The binder, a nanobody, covered a mostly helical face of a bacterial carrier domain-containing protein, where hydrophobic side chains lie among polar and charged ones. Nothing was tested in the lab: the structures and all effects on binding came from a model.

Target sequence: MNDEAILERLQEIMADVFDEDDLVVTRDTTAEDVEEWDSLSHIRLMVAIEREFNVKFTNAEIESLESVGDLVDKLKAKTS

Starting nanobody: QVQLVESGGGLVQAGGSLRLSCAASGSISSIFAMGWYRQAPGKQRDFLAVINSGGSTDYADSVKGRFTISRDNAKNTAYLQMNSLKVEDTAVYYCAAVVGANVWRDYWGQGTQVTVSS

Structure prediction before any mutation:
Amino acid sequence: MNDEAILERLQEIMADVFDEDDLVVTRDTTAEDVEEWDSLSHIRLMVAIEREFNVKFTNAEIESLESVGDLVDKLKAKTS
Amino acid sequence: QVQLVESGGGLVQAGGSLRLSCAASGSISSIFAMGWYRQAPGKQRDFLAVINSGGSTDYADSVKGRFTISRDNAKNTAYLQMNSLKVEDTAVYYCAAVVGANVWRDYWGQGTQVTVSS
């Protein structure tokens, strides 16, 4: 999948998990930019992402993420 | 580095109860949230429950009323009390934690097997 396809799919997952139909994310989006993205919802989000993309993140991989863009790059690597 | 170790899994009869523990250790400044998910063979992963440092919780609809998440902040440990267990609850149960203020600092355990017999 290319970067834009991954981002669109992430946006759909996030919209569903956060219950925010109008959610728009970019590569620069962080958790601070999204009110509904907190420590409680983050665990739900990561389970949903791993399920949708059929991937499993290591703890080291997760520690390196700071933005949606970092997540897109990691998903691209794991799904290629 | 933070390690999460699940314990308390095993074999239990349907209708029974089991309590899982997840202990966090390592370089921990604070644990903002802890949670549980499960995966059975041939099934997708299921979110179960999460609890934040303030005690707020969220549950999957499939386990509301049967499972209760709690935590002991002094021990950096979360618990999942599972009541009225069904054969369908058979799975590997995994713990997760968000450490620190940055949600991207989350960790996953290795899992513990729960088997519910009829």

Numbering runs sequentially along each chain, without an antibody scheme. At the start, the binder's framework and three CDR loops spread over target Leu40, His42, Ile43, Met46, Val47 and Ile62, with target Arg44, Glu50 and Glu63 nearby. Each variant was built on the running best and compared with it, and all substitutions were in the binder.

## Variant 1: Ile51Val

Ile51, in CDR2, only grazed target Leu40. The predicted effect of shortening it to valine was positive, and this became the running best. Valine grazed the same leucine, while binder Asn52 now rested against it and binder Arg105 hydrogen-bonded to the backbone of target Glu63. The benefit may have come indirectly, through how the loops settled.

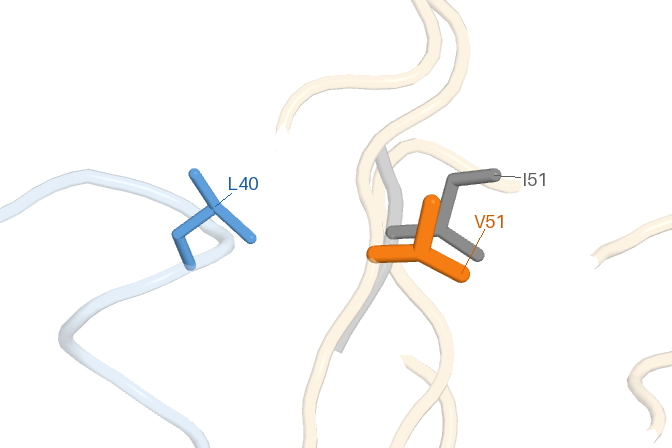
Ile51Val near target Leu40, with the old side chain gray, the new one orange and target residues blue. Each close-up shows one of several predicted models, with close polar atoms joined by dashes; the text goes by what most predictions agree on, which may be fewer bonds.

## Variant 2: Asp106Gln

In CDR3, Asp106 hydrogen-bonded to target His42 and lay against it and Ile62. Glutamine made a much better predicted binder and was carried forward. It lost the hydrogen bond but also reached target Met46, and binder Trp108 gained a hydrogen bond to target Glu50. Burying a charge is costly, so this largely hydrophobic spot probably preferred a neutral side chain.

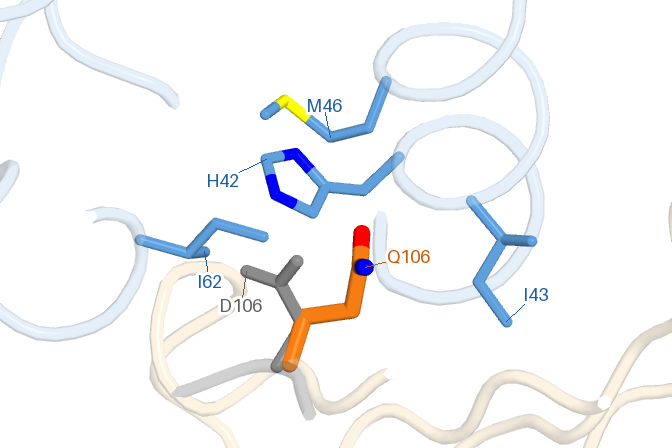
Asp106Gln with target His42, Ile43, Met46 and Ile62.

## Variant 3: Val51Tyr

Val51, in faint contact with target Leu40, became tyrosine. The predicted effect was strongly negative, so valine stayed. Tyrosine made no lasting contact with the target, and its bulk may have disturbed the binder's own packing.

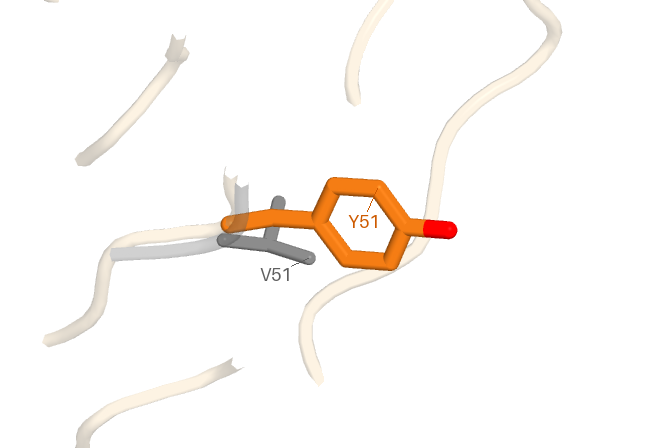
Val51Tyr, with no target residue close enough to draw.

## Variant 4: Val99Ala and Arg105Asp

In CDR3, Val99 had no regular target partner and Arg105 just brushed target Glu63. The pair gave a better predicted binder, which became the running best. Neither new residue held on to the target, but binder Val103 now met target Ala31 and binder Trp104 met target Met46, while binder Gln106 lost Met46. The loop may have shifted favorably, though neither substitution can be credited alone.

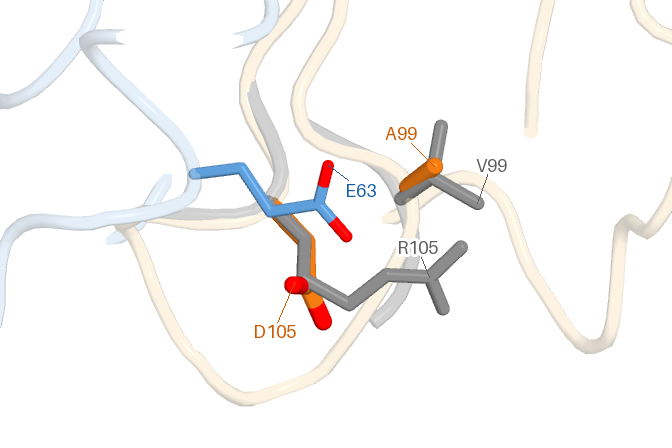
Val99Ala and Arg105Asp, with target Glu63.

## Variant 5: Gly35Ala and Tyr59Leu

Gly35 in CDR1 sat at the edge of target Ile43, and Tyr59 in CDR2 skimmed target Arg44. Replacing both had a large negative predicted effect, and the model could no longer place the binder reliably. An added methyl may have crowded Ile43, or the tyrosine may have supported CDR2.

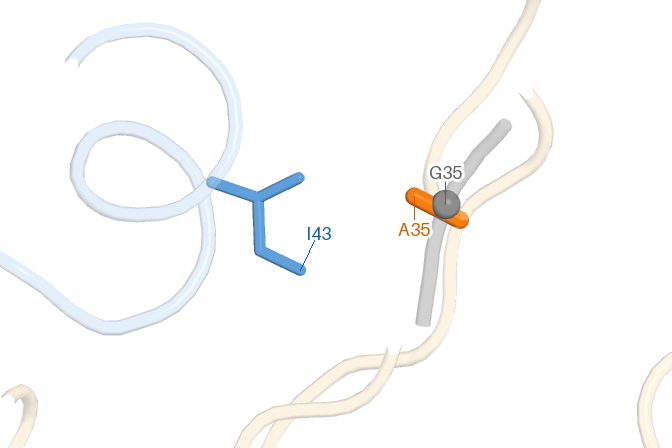
Gly35Ala beside target Ile43.

## Variant 6: Val98Phe

Val98 in CDR3 nestled against target Ser39 and Ile43. With phenylalanine, the design was a far poorer predicted binder. No dependable binding arrangement emerged, suggesting too little room for a ring against this helix.

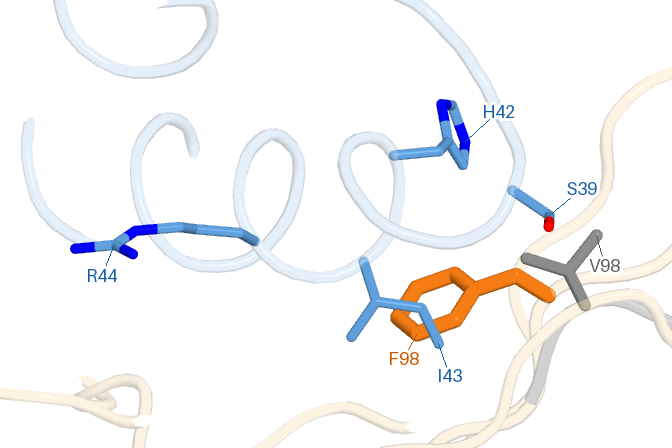
Val98Phe laid onto the earlier design's pose, with target Ser39, His42, Ile43 and Arg44.

## Variant 7: Asp58Lys

Asp58 in CDR2 formed a salt bridge with target Arg44. Reversing its charge had a strongly negative predicted effect. Lysine still lay against the arginine, probably turning an attraction into a repulsion.

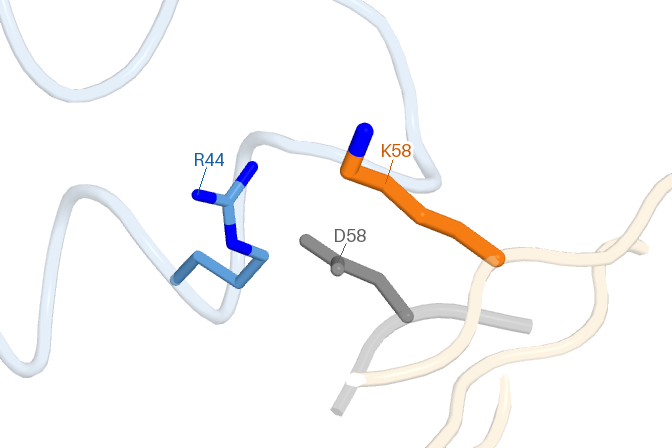
Asp58Lys next to target Arg44.

## Variant 8: Asn102Asp and Val103Pro

In CDR3, Asn102 had no steady partner, whereas Val103 touched target Ala31, Asp38 and His42, hydrogen-bonding to the histidine through its backbone. The double variant was a much poorer predicted binder. Asp102 found no partner either, and proline kept the hydrogen bond but lost Asp38. Proline's rigidity or the extra charge near an acidic surface could have been responsible.

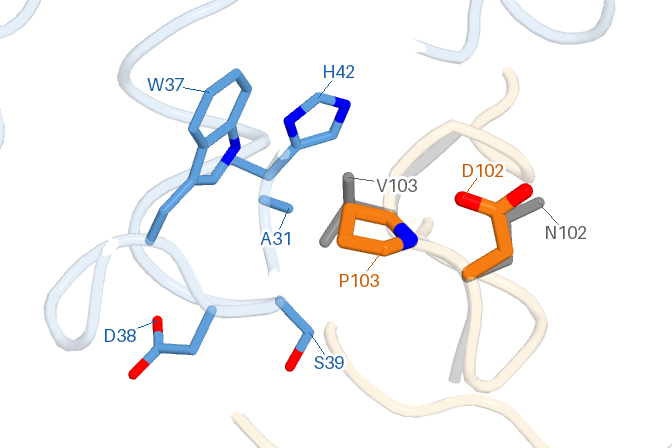
Asn102Asp and Val103Pro with target Ala31, Trp37, Asp38, Ser39 and His42.

## Variant 9: Asp58Asn

Asp58, the salt-bridge partner of target Arg44, became its neutral look-alike. The predicted effect was negative, though milder than with lysine. Asparagine made only glancing contact with the arginine, which suggests that shape alone could not stand in for the charge.

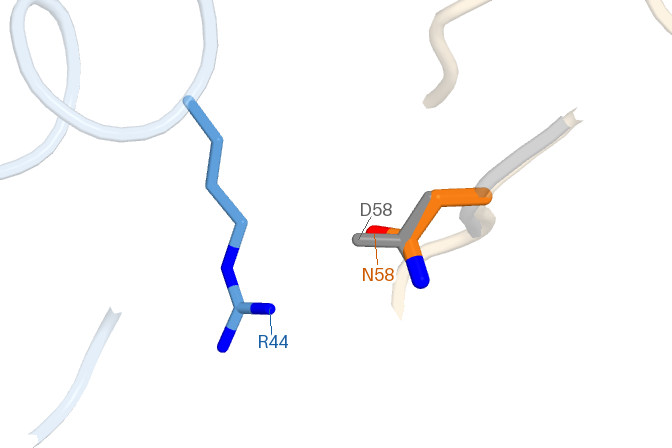
Asp58Asn beside target Arg44.

## Variant 10: Val50Trp and Ala96Met

Val50 in CDR2 lay against target Leu40 and Ile43, and Ala96 in CDR3 also met Ile43. Enlarging both produced a far poorer predicted binder. Its placement became uncertain, perhaps because one or both side chains overfilled the space around Ile43.

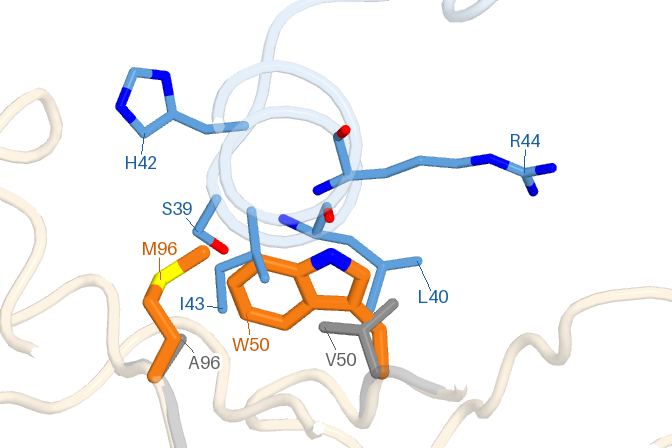
Val50Trp and Ala96Met laid onto the earlier design's pose, with target Ser39, Leu40, His42, Ile43 and Arg44.

## Variant 11: Val50Ile

This time Val50, against target Leu40 and Ile43, grew by a single carbon. The predicted effect was sharply negative. Isoleucine kept both partners, so the contacts do not explain the loss, although a tight fit would agree with the tryptophan variant.

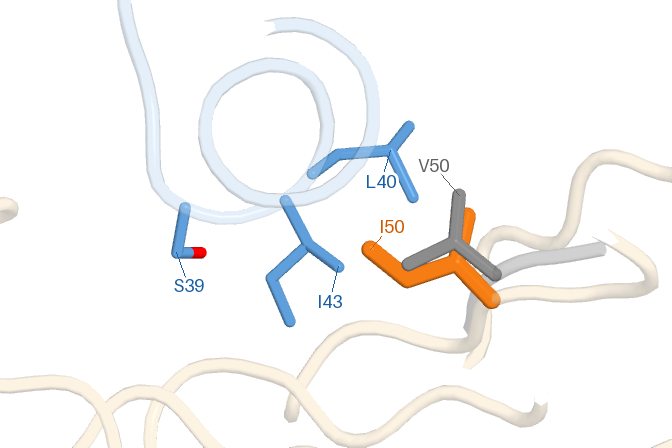
Val50Ile with target Ser39, Leu40 and Ile43.

## Variant 12: Val51Ile and Gln106Met

Val51 grazed target Leu40, and Gln106 rested on target His42 and Ile62. Together the substitutions left predicted binding about level, and the running best stood. Isoleucine still grazed Leu40, while methionine kept His42 and traded Ile62 for target Ile43 and Met46. Another long, neutral side chain seemed acceptable at 106, though opposing effects may have cancelled.

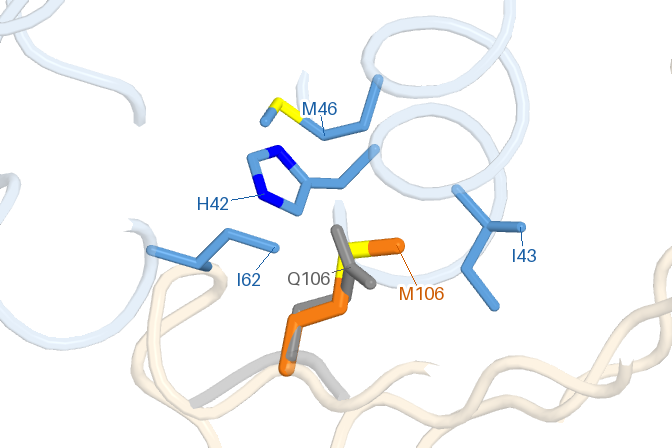
Gln106Met among target His42, Ile43, Met46 and Ile62.

## Variant 13: Asp58Glu and Trp104Phe

Asp58 paired with target Arg44, while Trp104 in CDR3 spread across target Trp37, His42, Met46, Leu65 and Glu66. The result was a much poorer predicted binder. Glutamate preserved the salt bridge, and phenylalanine exchanged Met46 for target Ser67. The smaller ring may have filled its site less well, or the longer acid may have fitted awkwardly.

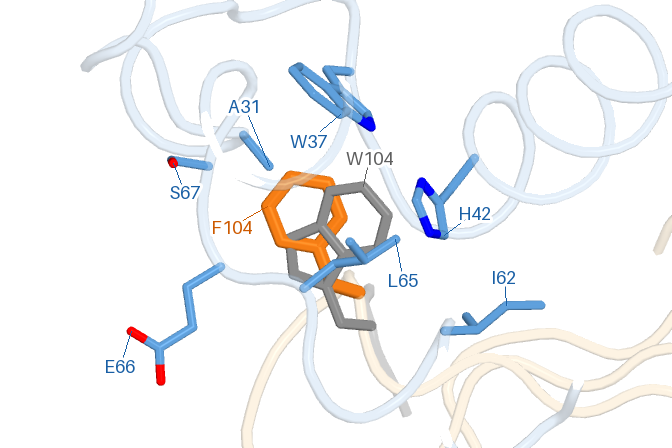
Trp104Phe with target residues including Trp37, His42, Leu65, Glu66 and Ser67.

## Variant 14: Asp58Gln

Glutamine replaced the Asp58 that bridged to target Arg44, with a large negative predicted effect. It only skimmed target Leu40 and Arg44, and elsewhere binder Ala96 lost target Ile43 and binder Trp108 lost its hydrogen bond to target Glu50. Extra length probably compounded the missing charge.

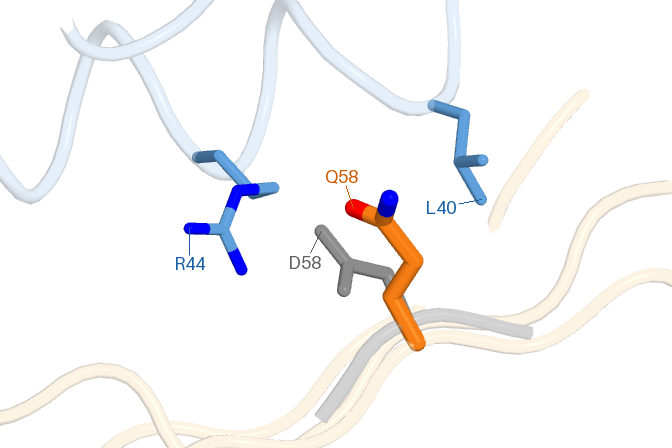
Gln substituted for Asp58 near target Leu40 and Arg44.

## Variant 15: Val103Gln

Val103, in contact with target Ala31, Asp38 and His42, became glutamine. This was a far poorer predicted binder, and the model settled on no trustworthy complex. A long polar side chain may have been ill suited to a niche that held compact valine.

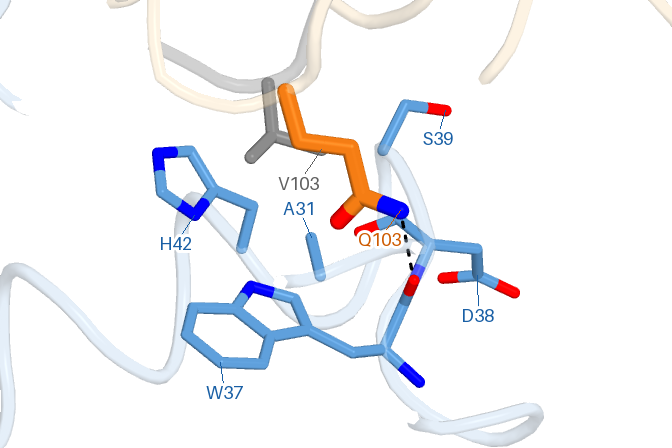
Val103Gln with target Ala31, Trp37, Asp38, Ser39 and His42.

## Variant 16: Tyr107Asp

Tyr107 in CDR3 leaned on target Asn59. For aspartate, the predicted effect was strongly negative. It still touched Asn59 but put a negative charge close to target Glu63, so repulsion and the lost ring probably both contributed.

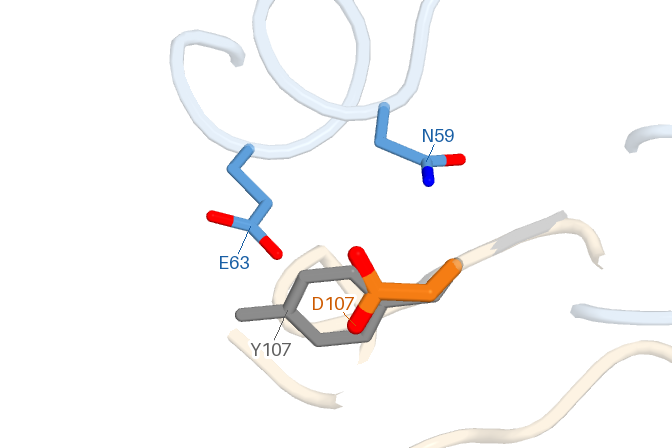
Tyr107Asp near target Asn59 and Glu63.

## Variant 17: Ala96Ser

Ala96 presented its methyl group to target Ile43. Adding a hydroxyl made a much poorer predicted binder. Serine kept the contact, but likely paid for burying a polar group against a hydrocarbon side chain that offered no hydrogen bond.

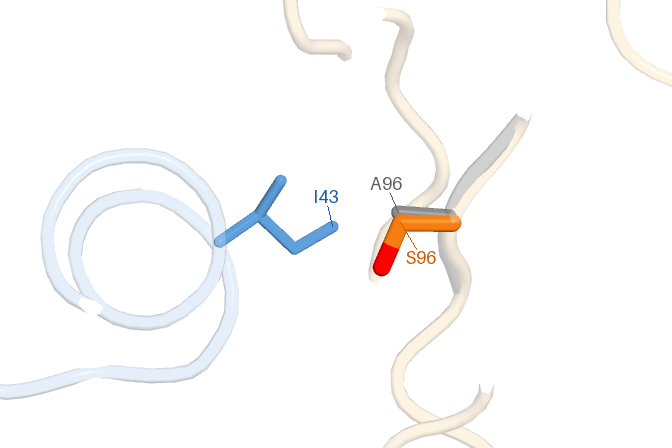
Ala96Ser against target Ile43.

## Variant 18: Val103Gln and Gln106Ala

Val103 and Gln106 both touched target His42, the valine also reaching target Ala31 and Asp38 and the glutamine target Ile62. Their joint replacement had a heavily negative predicted effect. Both lost His42, leaving Gln103 with only Ala31 and Ala106 with only Ile62. Val103Gln had already fared poorly alone, so the alanine's share was unclear.

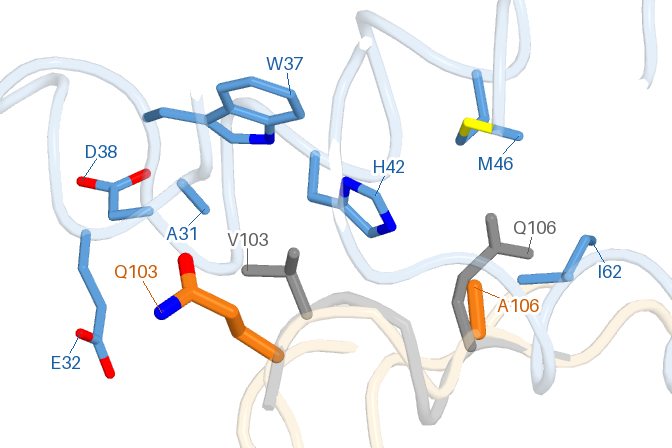
Val103Gln and Gln106Ala with target residues including Ala31, Asp38, His42 and Ile62.

## Variant 19: Val103Pro

Here proline alone replaced Val103, the neighbor of target Ala31, Asp38 and His42. The design was a far poorer predicted binder. The backbone hydrogen bond to His42 survived, but the Asp38 contact went and binder Gln106 left target Ile62. Proline, perhaps by constraining the loop, was thus enough for a large predicted loss without Asn102Asp.

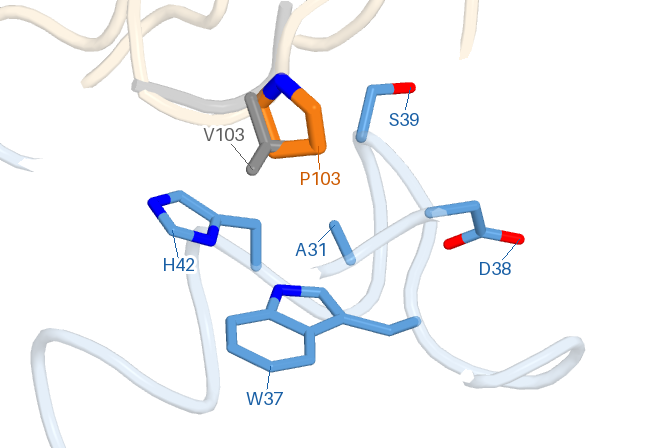
Val103Pro with target Ala31, Trp37, Asp38, Ser39 and His42.

## What this target wants

The best design overall was variant 4, carrying Ile51Val, Val99Ala, Arg105Asp and Asp106Gln. It was a much better predicted binder than the start, with a confidently modelled interface.

Final nanobody: QVQLVESGGGLVQAGGSLRLSCAASGSISSIFAMGWYRQAPGKQRDFLAVVNSGGSTDYADSVKGRFTISRDNAKNTAYLQMNSLKVEDTAVYYCAAVAGANVWDQYWGQGTQVTVSS

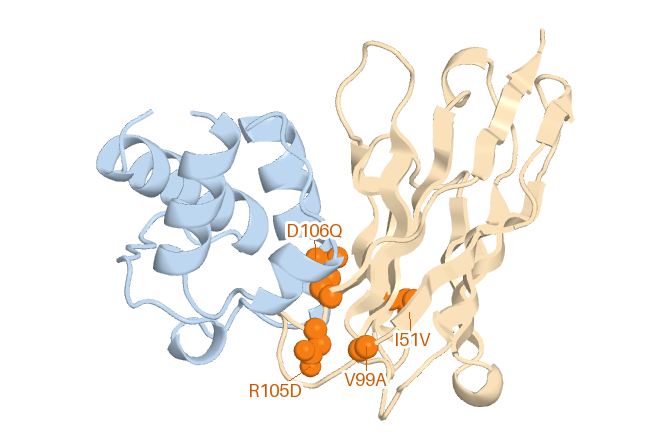
The final complex, target pale blue and binder pale orange, with side chains that differ from the start as orange spheres.

The predictions favored small, nonpolar side chains around target Leu40 and Ile43: binder Val50, Ala96 and Val98. Around target His42 they favored compact Val103 and a long, neutral residue such as glutamine at 106. Binder Trp104 made broad contact here, although it was never changed alone. At the margins, they favored aspartate at binder position 58 to pair with target Arg44, Tyr107 beside target Asn59, and valine at 51.

The framework also carried part of the modelled interface, though these positions were never varied. Binder Tyr37, Phe47 and Trp108 covered target Val47, and binder Arg45 and Asp46 formed salt bridges with target Glu50 and Arg51, respectively.

The changes to avoid, by these predictions, were extra bulk or a hydroxyl against target Ile43, a neutral or positive residue opposite target Arg44, an acid in place of binder Tyr107, a bulky ring at binder position 51, and proline or glutamine at 103.